Substitutions in a nanobody against Flavobacterium glutaminyl-tRNA synthetase

The target is a Flavobacterium protein annotated as glutaminyl-tRNA synthetase, and the sequence used here may be a single domain of it.

Target sequence: MKNILFLVALLLSLNVVAQEKKKQIKNQIVEASCGQCQFGLKDRGCDLAIRLDNKAYYLVGTTIDDHGDSHAKDGFCNAIRKAKVSGTVKNGKFLVKNFALIP

Starting nanobody (VHH): QVQLVESGGGMVQPGGSLRLSCAASGFTFSDVYMSWVRRAPGKGPEWVSTIFPEGDETSYAESVEGRFTISRDNAKNTLYLQMNSLKPEDTALYYCAKPRDSDDPRGRRYWGQGTQVTVSS

Folding the sequences together gives this model.
């Protein structure tokens, strides 16, 4: 009646199945701006990113030039703006499902 | 050479519908996400919608969600935008856009010449 090894093996096998869930973000208010200029991303250029949970992610699905003149005073090259976003974090990027700038 | 040719624009009354098309060539259409972006008179670009190649995923700007439907026909290398319940605020030049690389969000996109949509009484 000493099947502690059996219990440990059963517990280990239960943990293998549930992993690799996508992070789902729904209607969250985030900062949006040039990732390199404003959020410390190290790549060359000025590309649209969000700051989510203290981490910056480049967006997939929309780009900096899709949202007004990026070089205007309120453009993403020069300003941090608030946005309501939905989407998923995948491979270190944010795949956009919904995006709305907050006035 | 990458080419994107938009068509299907026109004049329509409020509440009407239009279907835009974008004929694409010079790249593997089925591998890339595609977008519609519009420019109203005197305004900068405004993102409208994106369709991903993977899993039939779509995304929309809040201003058009529920009224517009993006779709694609990979056999015809054609992107579509079905626009319903049109409003005067939807008046714009509509552009088809593709990313420079398949999954690289950085860098400028390729844009077509645009097709004009005018919604007025």
């Amino acid at each position: 009646m000493k099947n502690i090894l059996f219990l440990v093996a059963l517990l280990l096998s239960l943990n293998v199945v549930a992993q690799e869930k996508k992070k789902q973000i729904k209607n969250q208010i985030v900062e949006a701006s040039c990732g390199q200029c404003q959020f410390g991303l190290k790549d060359r250029g000025c590309d649209l990113a969000i700051r989510l949970d203290n981490k910056a992610y480049y967006l997939v699905g929309t780009t900096i030039d899709d949202h007004g003149d990026s070089h205007a005073k309120d453009g993403f090259c020069n300003a941090i703006r608030k946005a309501k976003v939905s989407g998923t974090v995948k491979n270190g990027k944010f795949l956009v499902k919904n995006f709305a700038l907050i006035p | 050479q990458v080419q994107l040719v938009e068509s299907g624009g026109g004049m329509v009354q409020p509440g009407g519908s239009l279907r835009l098309s974008c004929a694409a060539s010079g790249f593997t259409f089925s591998d890339v996400y595609m977008s519609w972006v519009r420019r109203a008179p005197g305004k900068g670009p405004e993102w409208v919608s994106t369709i991903f190649p993977e899993g039939d995923e779509t995304s929309y700007a809040e201003s058009v969600e529920g009224r517009f439907t993006i779709s694609r026909d990979n056999a015809k290398n054609t992107l579509y935008l079905q626009m319903n319940s049109l409003k005067p605020e939807d008046t714009a030049l509509y552009y088809c856009a593709k990313p420079r690389d398949s999954d690289d969000p950085r860098g400028r996109r390729y844009w077509g010449q645009g097709t004009q949509v005018t919604v007025s009484s």

All structures and binding outcomes described here are computed predictions, not measurements. Residues are numbered sequentially along each chain, without an antibody numbering scheme.

The site on the target runs from a strand bearing Tyr58 and Val60, through a loop containing Gly61 and Thr63, to the helical Asp66. It also takes in the strand residues around Lys93 and Lys97 and the acidic loop residues Asp43 and Asp47. The starting nanobody meets this surface with its three complementarity-determining regions (CDRs) and its framework, where Pro45, Trp47 and Tyr60 form backbone hydrogen bonds to the target. Each mutant is made from the running best and compared with it.

1. P105G is predicted to bind about as tightly as the starting design. Pro105, in CDR3, rests against target Val60 and Lys93, whereas glycine, with no side chain, only grazes target Thr63. The neighbouring binder Arg106 gains a salt bridge to target Asp47, which may offset the lost packing. Proline stays.

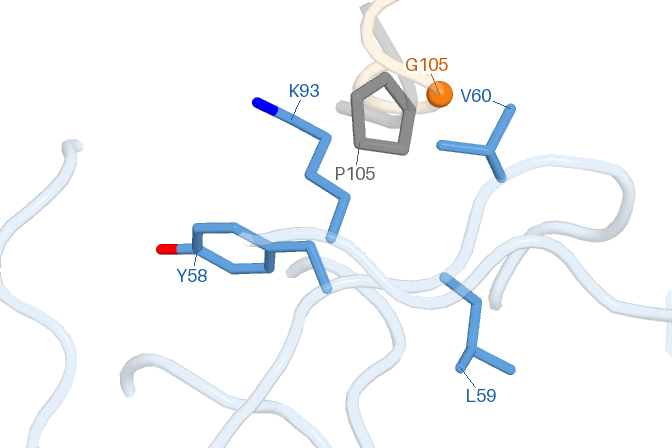
P105G, with the old side chain in gray, the new residue in orange, and target Tyr58, Leu59, Val60 and Lys93 in blue. In every panel, a dashed line is a polar contact in that particular model; only those that persist from model to model count as bonds in the text.

2. P105L leaves predicted binding essentially unchanged. Leucine keeps the hydrophobic contact with target Val60 but not the contact with Lys93. Binder Arg106 again gains the salt bridge to target Asp47, while packing is lost between Arg106 and target Asp43 and between binder Tyr33 and target Gly61. Gains and losses appear to cancel, and the substitution is not kept.

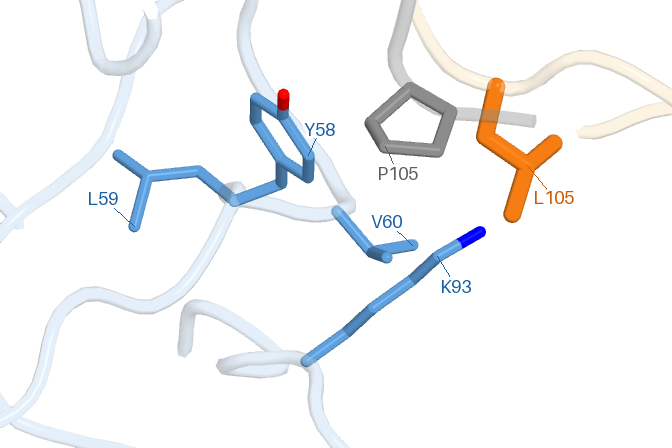
P105L beside target Tyr58, Leu59, Val60 and Lys93.

3. P105R/R109S makes no appreciable difference to predicted binding. In CDR3, Arg105 gives up proline's contacts and finds no lasting partner, and Arg106 loses its packing. Arg109 had lain against target Thr63 and paired with Asp66, but serine merely brushes Thr63. The contacts do not explain why these losses cost so little. The starting design remains the running best.

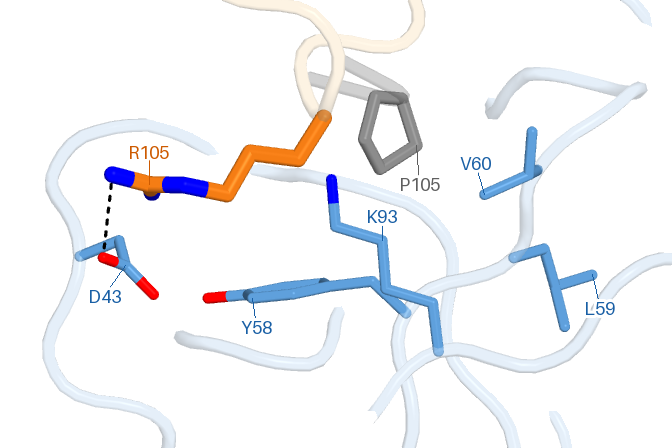
P105R with target Asp43, Tyr58, Leu59, Val60 and Lys93.

4. P105A is predicted to bind more tightly and becomes the running best. Alanine sits against target Tyr58 and Lys93, where proline met Val60 and Lys93. Binder Asp103 and Asp104 both gain salt bridges to that lysine, and Asp104 also reaches target Val60. A small methyl side chain may let CDR3 settle into an arrangement that the other residues tried here do not support.

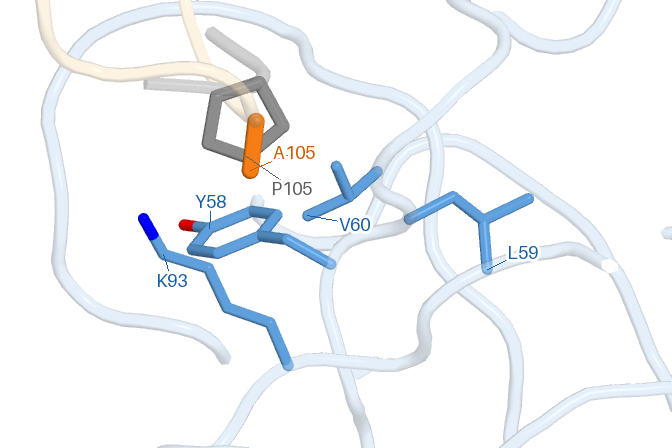
P105A next to target Tyr58, Leu59, Val60 and Lys93.

5. With E54D, the nanobody is predicted to bind more tightly, and the substitution is carried forward with P105A. This CDR2 side chain keeps its negative charge and shortens by one methylene group. Neither glutamate nor aspartate makes a persistent contact with the target, so the interface offers no direct explanation.

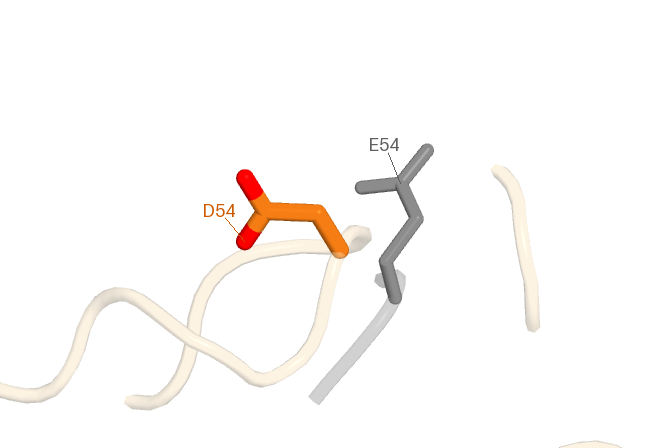
E54D, with no target residue near enough to be drawn.

6. R100K is predicted to bind more weakly and is dropped. Both residues are positively charged, and neither engages the target steadily from this CDR3 position. Arginine might help to shape the loop, but the contacts leave the cause open.

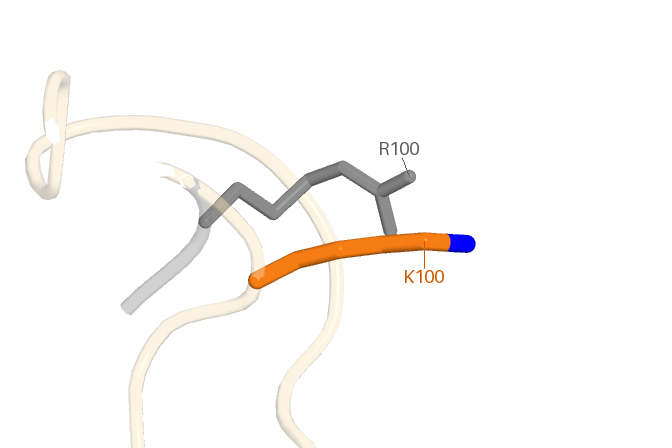
R100K, with no target residue close enough to show.

7. The double mutant Y33F/R109Q is predicted to bind far more weakly. Tyr33, in CDR1, lies against target Val60 and Gly61, but phenylalanine, lacking the hydroxyl, holds neither contact. Gln109 still meets target Thr63 but has no charge to pair with Asp66. Binder Asp103 and Ala105 also part from target Lys93, and binder Asp104 from target Val60. The effects of the two substitutions cannot be separated, and neither is kept.

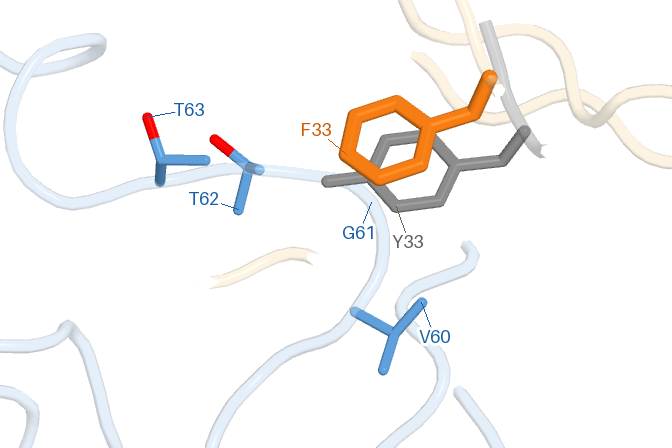
Y33F with target Val60, Gly61, Thr62 and Thr63.

8. For F52H/D104P the prediction is tighter binding, and both substitutions join the running best. In CDR2, histidine gives up the packing of Phe52 against target Val60 and Leu95. In CDR3, Pro104 keeps aspartate's contact with target Val60 but not its salt bridge to Lys93. Binder Trp47 gains target Gly61 and loses His67, binder Tyr33 leaves Gly61, and binder Ser59 loses a hydrogen bond to the backbone of target Val96. These changes, mostly losses, do not account for the gain. Proline may stiffen CDR3 in a useful shape, although neither substitution is tested alone.

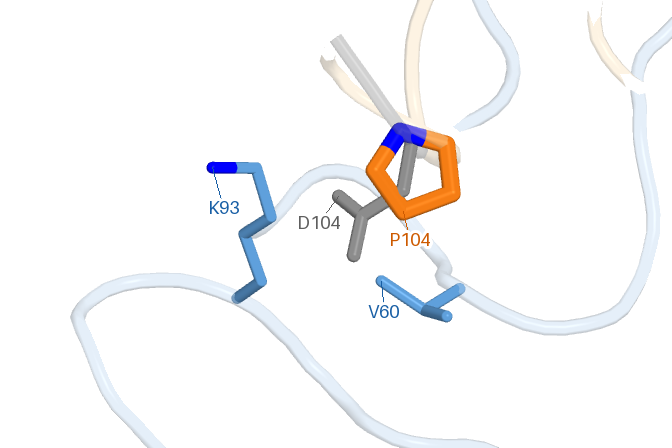
D104P beside target Val60 and Lys93.

9. S59G/R106N is predicted to bind much more weakly and is discarded. Ser59, in CDR2, fits against target Val96 and Lys97, which glycine hardly reaches. Arg106 lies along target Tyr58, forms salt bridges with Asp43 and Asp47, and hydrogen-bonds to the backbone of Arg44. The short, neutral asparagine only skims target Asp47 and Thr63, and binder Arg109 also slips off Thr63. Losing charge pairing with the acidic loop is a plausible cost, though glycine may contribute too.

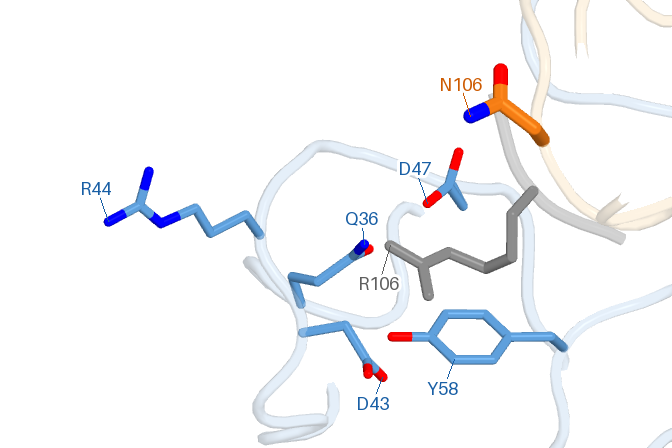
R106N among target Gln36, Asp43, Arg44, Asp47 and Tyr58.

10. S59L greatly weakens predicted binding, so serine stays. Leucine contacts target Val96 but no longer Lys97, and the backbone of binder Thr58 loses its hydrogen bond to that lysine. This single substitution suggests that there is little room for bulk where the nanobody runs alongside the target strand.

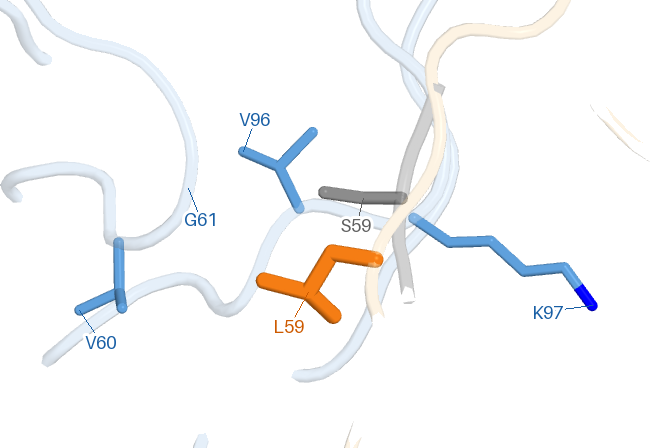
S59L with target Val60, Gly61, Val96 and Lys97.

11. The S59P mutant is predicted to bind more weakly and is set aside. Proline preserves serine's packing against target Val96 and Lys97, yet the hydrogen bond from binder Thr58 to Lys97 disappears again. The ring restricts the main chain, so local backbone geometry probably matters as well as side-chain fit.

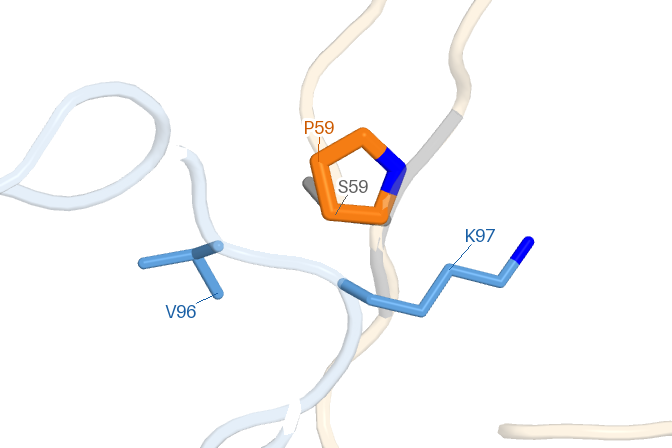
S59P next to target Val96 and Lys97.

12. S35T/R109H gives weaker predicted binding. In CDR1, Ser35 has only a glancing contact with target Gly61, and threonine adds an equally faint one with Asp66. His109 stays against target Thr63 but, being shorter than arginine and mostly neutral, forms no salt bridge to Asp66. Binder Val37 gains packing against that aspartate. The lost bridge may contribute, although mutant 3 tolerates its absence. Neither substitution is retained.

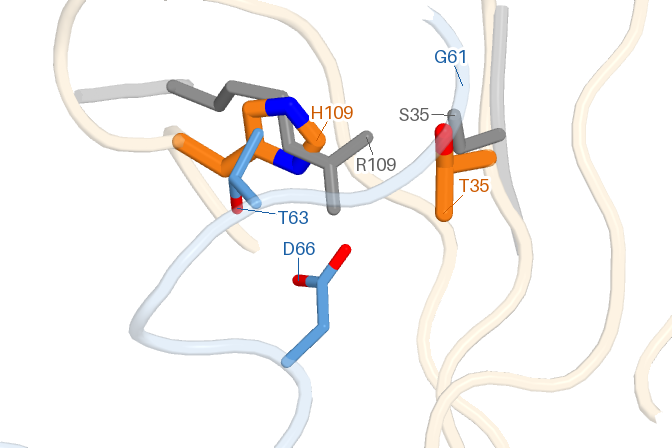
R109H and S35T with target Gly61, Thr63 and Asp66.

13. S59D/D103E is predicted to bind far more weakly and is rejected. In the running best, Ser59 meets target Val96 and Lys97, and Asp103 pairs with target Lys93. The mutant cannot be placed reliably on the target, so its contacts are unknown. A charged carboxylate beside the nonpolar Val96 is one possible difficulty.

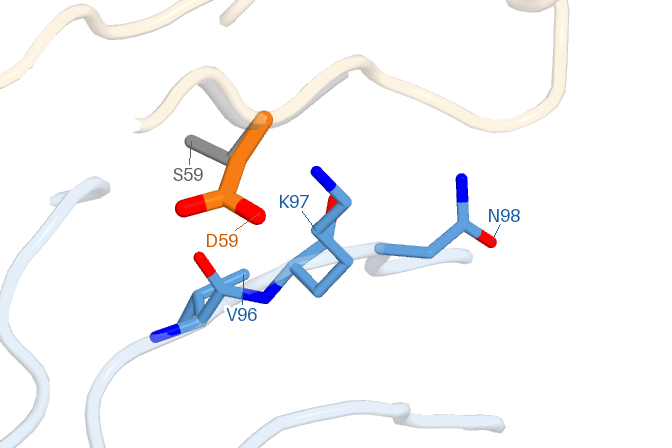
S59D, laid onto the earlier design's pose, with target Val96, Lys97 and Asn98.

14. With T50Q/A105R, predicted binding falls sharply, and the running best stands. Thr50, in CDR2, sits against target Gly61 and hydrogen-bonds to its backbone, while Ala105 meets target Tyr58 and Lys93. No trustworthy bound arrangement emerges for the mutant. Both replacements are larger and might crowd the interface, but Arg105 is tolerated in the different setting of mutant 3, so it cannot simply be blamed.

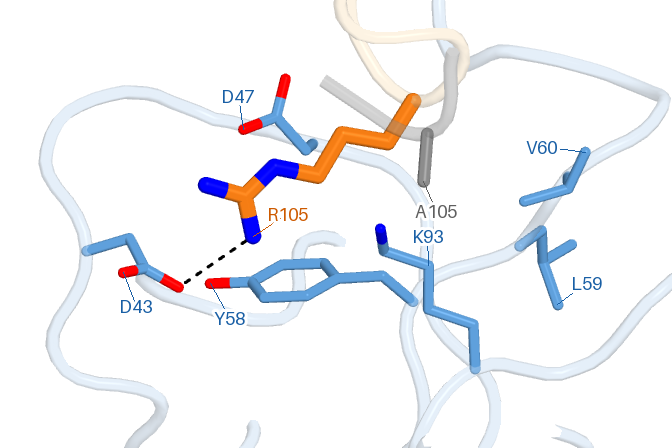
A105R with target Asp43, Asp47, Tyr58, Leu59, Val60 and Lys93.

15. S59G/D103E is predicted to bind more weakly and is not adopted. Glu103 maintains aspartate's salt bridge to target Lys93. Gly59 loses most of serine's contact with target Val96 and Lys97, and binder Thr58 loses its hydrogen bond to Lys97. The contacts point toward position 59, although the pair does not isolate it.

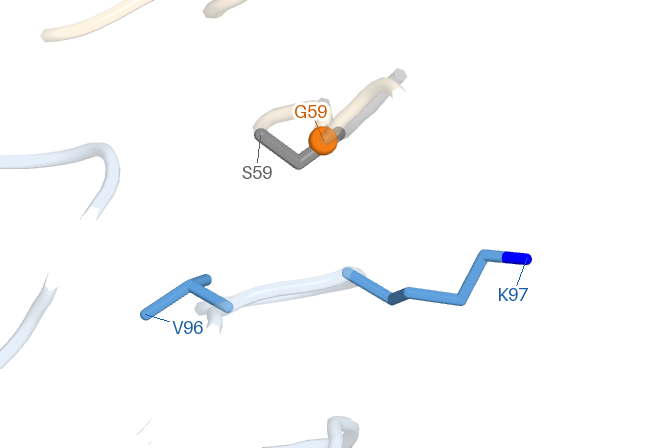
S59G beside target Val96 and Lys97.

16. T58D is predicted to bind about as tightly as the running best. This CDR2 residue hydrogen-bonds to target Lys97 through its backbone, and aspartate keeps that bond while adding a salt bridge to the same lysine. The new attraction may only repay the cost of removing water from the charges. Threonine is retained.

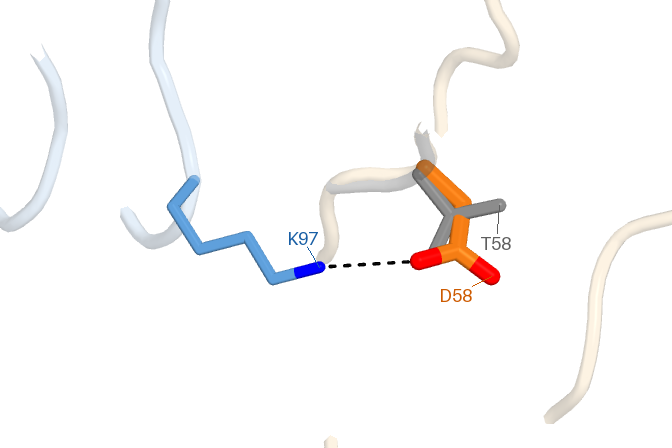
T58D with target Lys97.

17. For T50S/R106I, binding is predicted to be weaker, and neither substitution is kept. Ser50 retains a hydroxyl and reproduces threonine's packing and hydrogen bond with target Gly61. Ile106 still lies against target Asp47 and Tyr58, but loses the contact with Asp43, the salt bridges and the hydrogen bond to Arg44. The missing arginine is therefore the likelier cause.

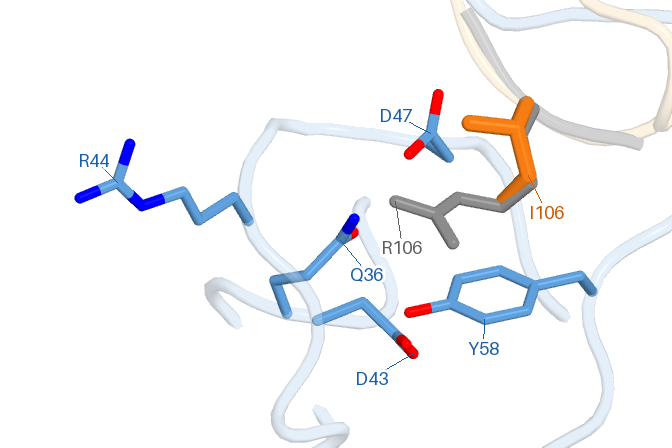
R106I among target Gln36, Asp43, Arg44, Asp47 and Tyr58.

The best design overall is mutant 8, which carries F52H/E54D/D104P/P105A. It is predicted to bind far more tightly than the starting nanobody, and its interface is modelled with confidence.

Final sequence: QVQLVESGGGMVQPGGSLRLSCAASGFTFSDVYMSWVRRAPGKGPEWVSTIHPDGDETSYAESVEGRFTISRDNAKNTLYLQMNSLKPEDTALYYCAKPRDSDPARGRRYWGQGTQVTVSS

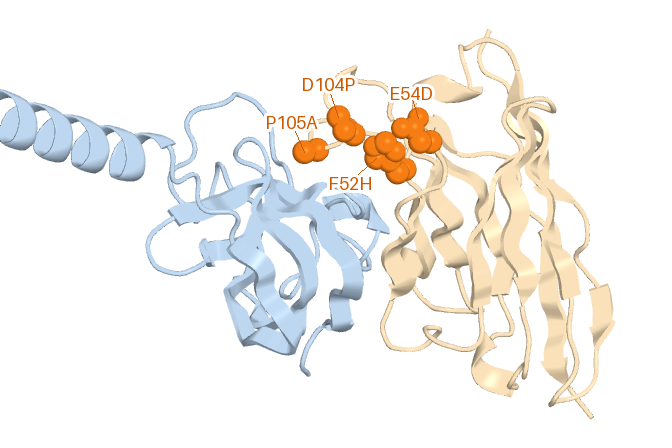
The final complex, with the target in pale blue, the binder in pale orange and the side chains that differ from the start as orange spheres.

Against this target, the predictions favor a binder that lays its framework and CDR2 closely along the surface. Binder Trp47 provides a broad aromatic contact with target Gly61, Thr62, Asp66, Val96 and Phe99, binder Pro45 and Tyr60 supply backbone hydrogen bonds, and binder Glu62 pairs with target Lys84, although none of these is varied. Position 59 is best left as serine, since every mutant with glycine, leucine, proline or aspartate there is predicted to bind more weakly. At position 50, a small hydroxyl side chain keeps the bond to target Gly61.

In CDR3, the predictions favor an acid at 103 facing target Lys93, proline at 104 (tested only together with His52), alanine at 105, and arginine at 106 to reach target Asp43 and Asp47. Binder Tyr33 and Arg109 seem worth keeping, though the evidence comes only from double mutants. Asp54 and Arg100 are preferred despite lacking steady target contacts. The changes to avoid are those that crowd or distort the binder beside target Val96 and Lys97, or that remove the positive charge facing the acidic loop.